# Reading a minibinder's interface with a bacterial hydrolase

The starting design is a 72-residue minibinder that lays its first strand alongside a strand of its target, a bacterial alpha/beta hydrolase family protein. All structures and binding effects described here are computed, and none is measured.

Target sequence: MNNAVYYLTGMGGRLDAGLGQGLLSRGFEIAGRELVGEFRKLDFQQQVDLVVSDLQSNFWQEDARVIANSFGAYLFLHAQAQMEPYIGKVILLSPIVGEFSNEETRMNFIPPLADKLLQLAKANSFPIPKQCEVHVGSEDWQSNPANVTTFGSMLGIDVTVVPNAGHMLPKEYVGDLLDKWFN

Starting binder: SNNYIYELEFESTDVEESLEKLEDRLERYFGPAEDGPDNTEIYIKAPEEAYEALKKFLKKKGYSKFVKFLEN

Backbone hydrogen bonds join the binder's Ile5, Glu7 and Glu9 to the target's Ile110, Asn108 and Arg106, respectively. Binder Tyr4 nestles among target residues including Met11, Phe71 and Pro112. The binder's first helix brings Tyr29 against target Met107, and one of its loops passes target Arg40 and Lys41.

Each mutant is compared with the parent sequence, meaning the best design so far.

## I5W and Y29W

What happens with tryptophan in both the first strand and the helix? Predicted affinity decreases sharply. In the parent sequence, Ile5 rests against target Ile110, while Tyr29 meets target Met107 and Phe109 and hydrogen-bonds to Gln142. The mutant cannot be placed reliably on the target. The larger rings may crowd the interface, but neither can be blamed individually.

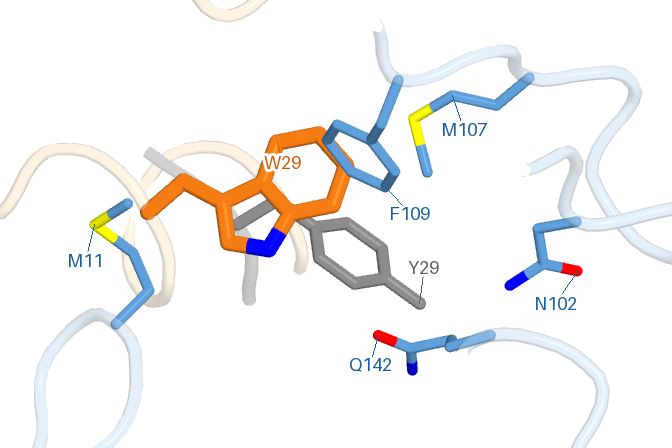
Y29W, laid onto the parent's pose near target Met107, Phe109 and Gln142, with the old side chain gray, the new one orange and target residues blue. Dashes in these pictures mark polar contacts in a single prediction; the text counts only contacts that most of the models share.

## N3W and Y4L

How does tryptophan at loop position 3 fare alongside leucine at strand position 4? This mutant is a far poorer predicted binder. Asn3 only grazes the target, but Tyr4 fills a largely hydrophobic pocket and hydrogen-bonds to target Gln47. Leucine lacks both the ring and the hydroxyl, a plausible cause, although the replacements come together and yield no dependable bound structure.

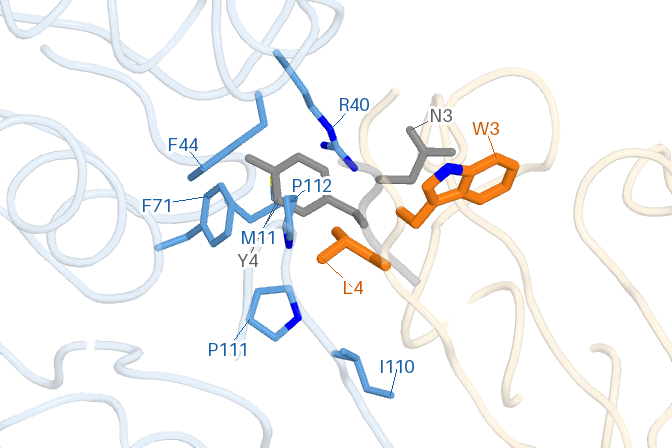
Y4L and N3W beside target Met11, Phe44, Phe71 and Pro112.

## Y6S and E7D

What do shorter side chains do in the middle of the strand? They are predicted to be very harmful. Tyr6 originally leans on target Phe109, and Glu7 hydrogen-bonds to target Asn108. Serine gives up the aromatic surface and aspartate has less reach, so either could matter. Where the mutant sits is uncertain.

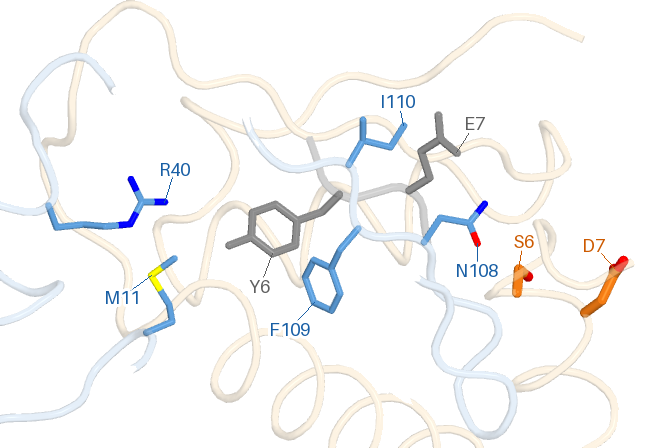
E7D and Y6S, laid onto the parent's pose near target Asn108, Phe109 and Ile110.

## E11Q

Does the charge at loop position 11 matter? Removing it is predicted to be harmless. Glutamine loses glutamate's salt bridge to target Arg106 but still lies against that residue, and binder Tyr6 gains contact with target Met107. The bridge may be dispensable because binder Glu9 also pairs with that arginine. Without a gain, the parent sequence stays.

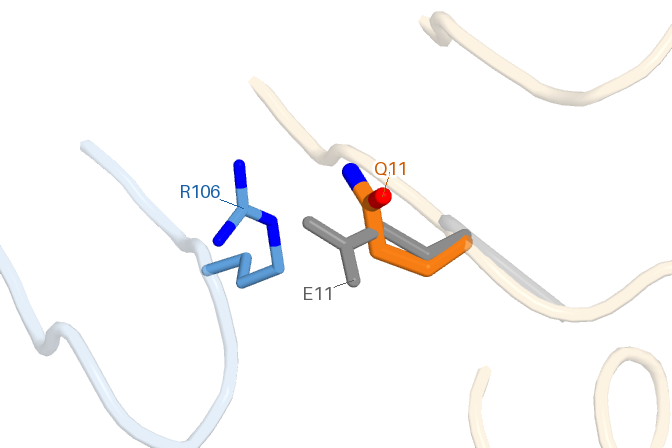
E11Q next to target Arg106.

## P37W

What if the loop's Pro37 becomes tryptophan? Predicted affinity hardly moves. Both residues sit against target Arg40 and Lys41, whose flexible side chains may accept either shape. Elsewhere, binder Tyr6 picks up target Met107 while binder Tyr4 loses target Phe71. The replacement is not kept.

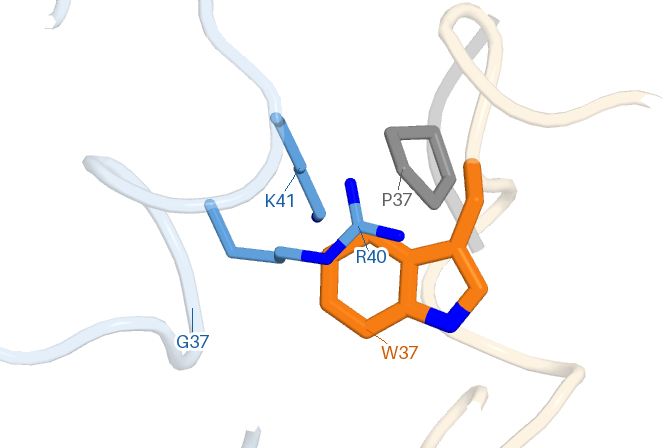
P37W with target Gly37, Arg40 and Lys41.

## D35E

How does a longer acid fare in the same loop? It is predicted to leave binding about the same. Asp35 skims target Gly37 and Lys41, whereas glutamate reaches target Arg14 and forms a salt bridge. Competition from water may offset the attraction, and the parent sequence keeps its aspartate.

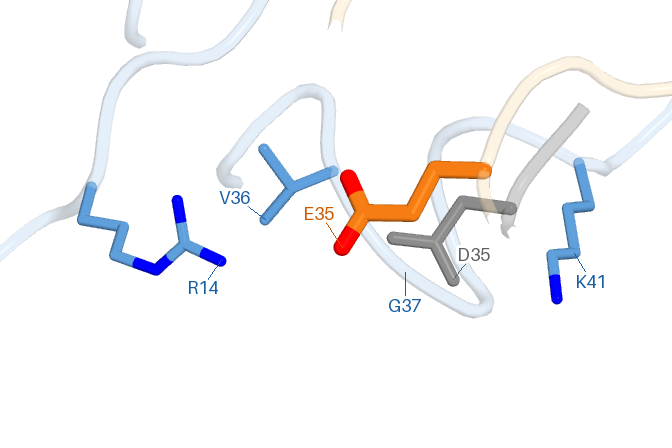
D35E among target Arg14, Val36, Gly37 and Lys41.

## Y29F

What is the hydroxyl of helix residue Tyr29 worth? The mutant without it is a comparable predicted binder. Phenylalanine loses the hydrogen bond to target Gln142, stays against that residue and Met107, and trades target Phe109 for Trp141. Binder Tyr6 also gains target Met107. Packing seems to matter more here than the hydrogen bond, and tyrosine remains.

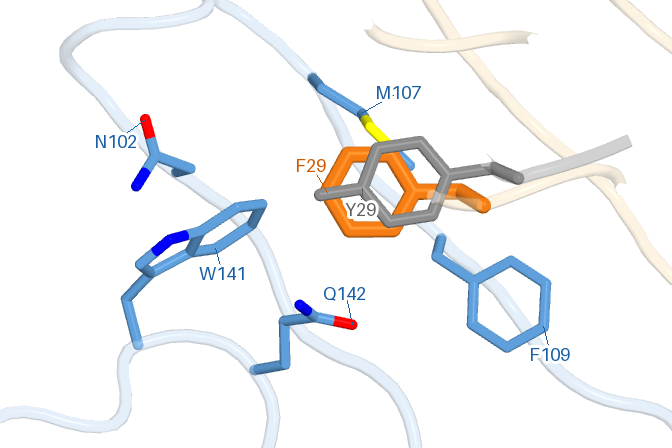
Y29F near target Met107, Phe109, Trp141 and Gln142.

## R25Y

And an aromatic ring one helical turn earlier? The predicted effect is neutral. Arg25 lies against target Thr105, while tyrosine meets target Met107 instead. This looks like an even exchange, and the starting design remains the parent sequence.

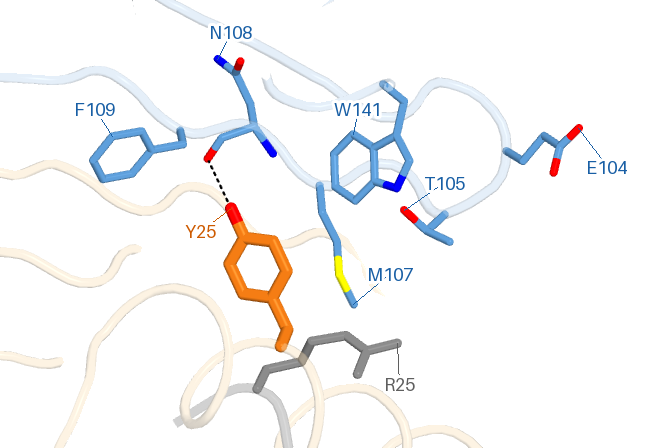
R25Y with target Thr105, Met107 and their neighbors.

## G36L

What follows when the loop's Gly36 becomes leucine? The replacement is predicted to strengthen binding. Glycine has no consistent partner, and leucine only brushes target Arg40 and Lys41. Binder Tyr4 and Asn39 actually lose interactions with that arginine, so the contacts do not explain the gain. Leucine might restrict a flexible loop. G36L joins the parent sequence.

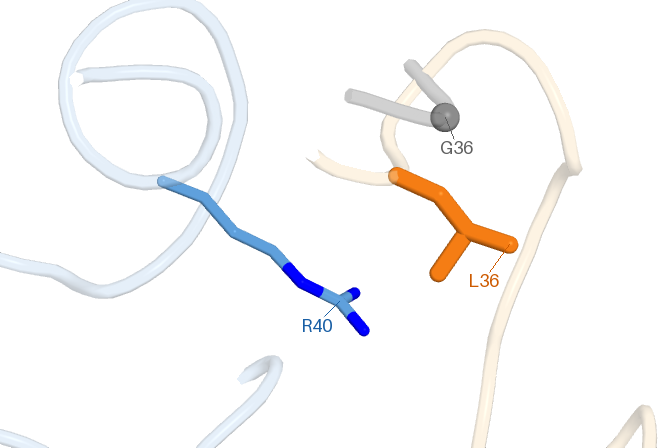
G36L beside target Arg40.

## Y6L

Can leucine stand in for the strand's Tyr6? Predicted affinity decreases. In the current parent sequence, tyrosine covers target Met107 and Phe109, which leucine scarcely reaches. Target Phe109 also loses binder Tyr4 and gains binder Phe30. Hydrophobicity alone seems insufficient, and a need for a broad ring would fit the earlier serine mutant too.

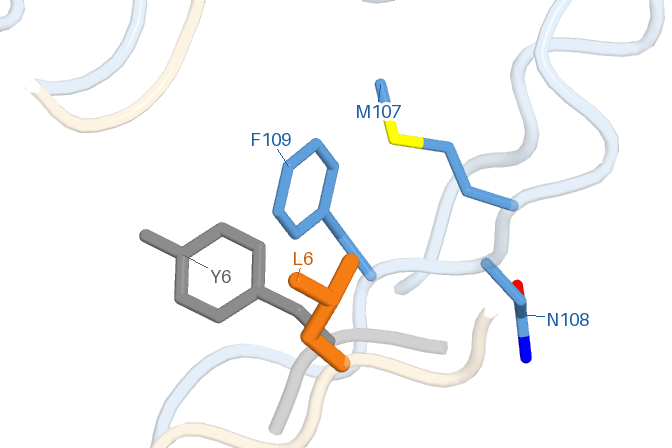
Y6L facing target Met107, Asn108 and Phe109.

## I5L and E34V

How do leucine at strand position 5 and valine at loop position 34 fare together? They are predicted to weaken binding greatly. Leucine preserves isoleucine's backbone hydrogen bond and packing with target Ile110. The backbone hydrogen bond from Glu34 to target Lys41 gives way to a faint contact with valine. That loss could matter, as could leucine's lower preference for strands, but the pair cannot be separated.

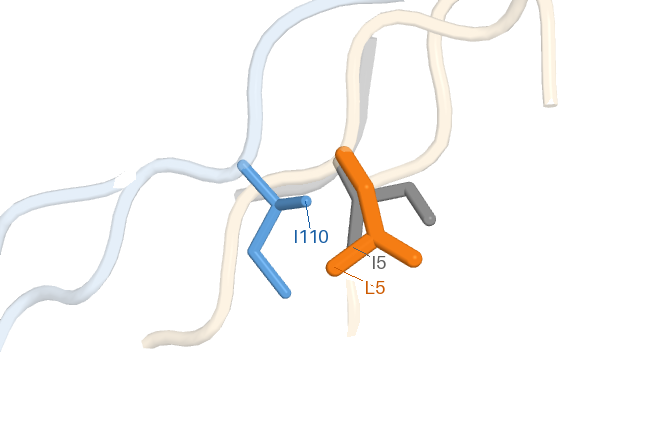
I5L against target Ile110.

## F30I

What does isoleucine do in place of the helix's Phe30? It makes a better predicted binder. Phenylalanine has a backbone hydrogen bond to target Arg40, while isoleucine makes only glancing contact with it in this comparison. The contacts leave the improvement unexplained. F30I is carried forward with G36L.

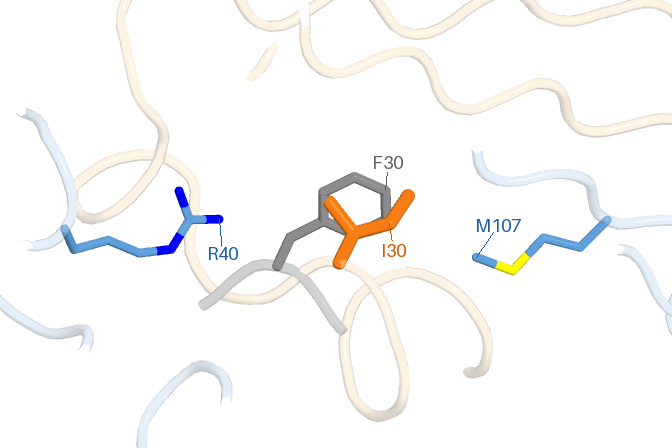
F30I near target Arg40 and Met107.

## N3E

What about a negative charge in the binder's opening loop? Predicted affinity decreases steeply. Asparagine and glutamate both sit at the fringe of target Ile110, Pro111 and Pro112, and the distant binder Glu11 loses its packing against target Arg106. These contacts hardly account for so large an effect. Asn3 stays.

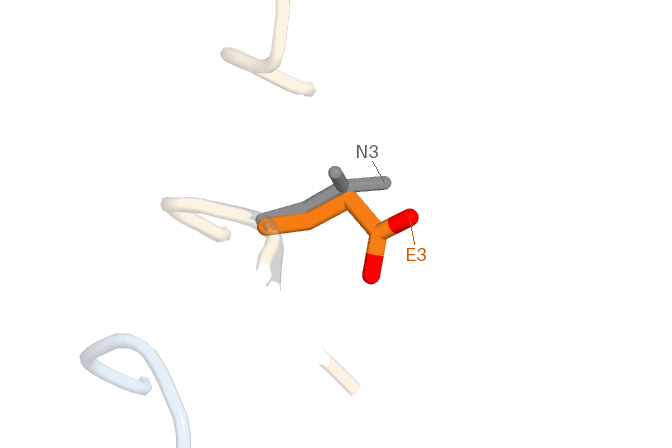
N3E, with no target residue close enough to be drawn.

## I5W and Y29I

How does tryptophan at position 5 fare when position 29 is isoleucine? The combination is predicted to be very harmful. Trp5 retains strand pairing and packing with target Ile110. Ile29 keeps tyrosine's contacts with target Met107 and Trp141 but loses Gln142. Nearby, binder Arg25 shifts from target Thr105 to the backbone of Arg106, and binder Ile30 meets target Met107. Every mutant replacing Ile5 has fared badly, which casts suspicion on that position, but each carries a second replacement.

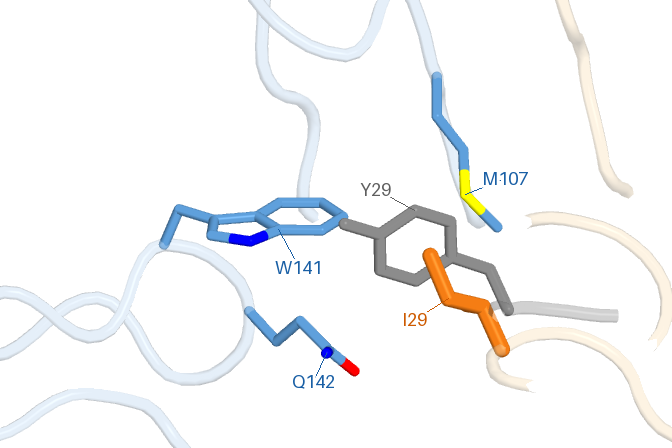
Y29I with target Met107, Trp141 and Gln142.

## E7Y and E11P

What happens when the strand's Glu7 becomes tyrosine and the loop's Glu11 becomes proline? Predicted affinity increases. Tyr7 keeps the backbone hydrogen bond to target Asn108 and exchanges the side-chain hydrogen bond for packing across Asn108 and Ile110. Pro11 stays against target Arg106 without the salt bridge, a loss that E11Q suggests is affordable. The added aromatic surface may help, as may a stiffer loop, though neither is tested alone. Both replacements enter the parent sequence.

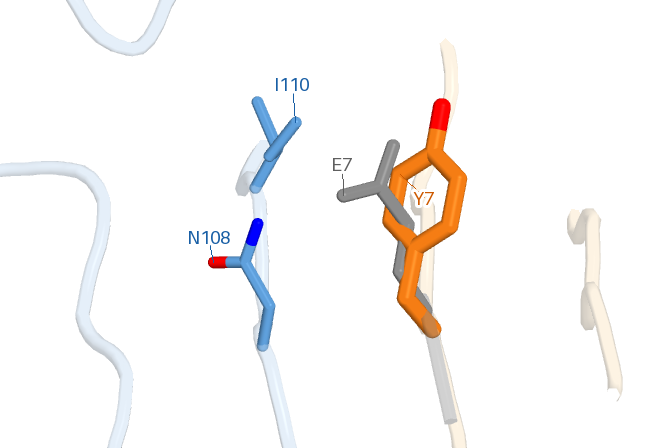
E7Y beside target Asn108 and Ile110.

## E34D and P37A

Does trimming the loop's side chains at positions 34 and 37 change anything? The pair is predicted to be harmless but brings no clear benefit. Aspartate, like glutamate, makes only marginal contact with target Lys41. Alanine keeps proline's contact with that lysine but loses target Arg40, which binder Asp35 now meets, perhaps in compensation. Neither replacement is kept.

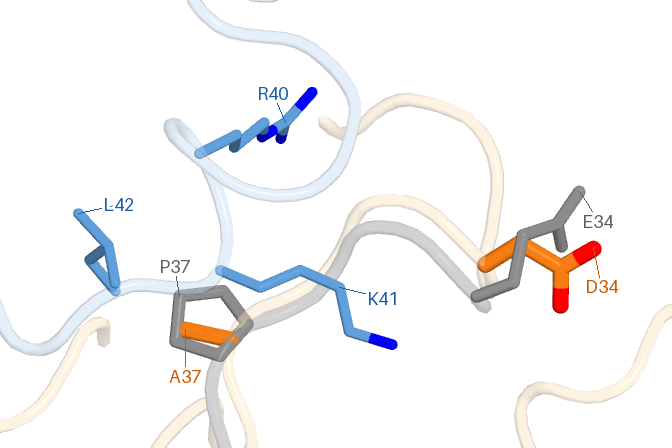
P37A and E34D near target Arg40, Lys41 and Leu42.

## The best design: E7Y, E11P, F30I and G36L

With these replacements, the design is a far better predicted binder than the start, and its interface is modelled with confidence.

Best sequence: SNNYIYYLEFPSTDVEESLEKLEDRLERYIGPAEDLPDNTEIYIKAPEEAYEALKKFLKKKGYSKFVKFLEN

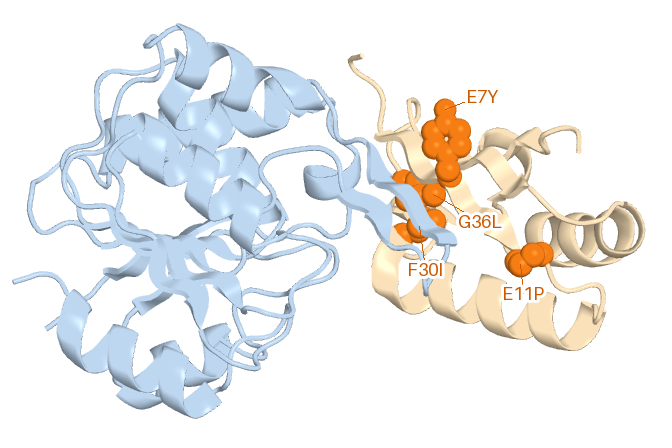
The whole complex, with the target pale blue, the binder pale orange and the side chains from E7Y, E11P, F30I and G36L as orange spheres.

## What this target wants

The predictions favor a binder strand paired with the target's Arg106 to Ile110 stretch through positions 5, 7 and 9. On the binder, they favor tyrosine at 4 for the pocket around target Phe71, and at 6 to cover target Met107 and Phe109. Isoleucine is the safest choice at 5, and tyrosine at 7 is favored together with proline at 11. The evidence for positions 4, 5 and 7 comes only from paired replacements. Binder Leu8 and Glu9 supply hydrophobic contact and a salt bridge, but are never varied.

Beyond the strand, the predictions accept tyrosine or phenylalanine at binder position 29 and favor isoleucine at 30 and leucine at 36. Positions 25, 35 and 37 tolerate the replacements tried. The predictions argue against shrinking the strand's aromatic residues, placing glutamate at position 3, or assuming that an extra salt bridge will improve the design.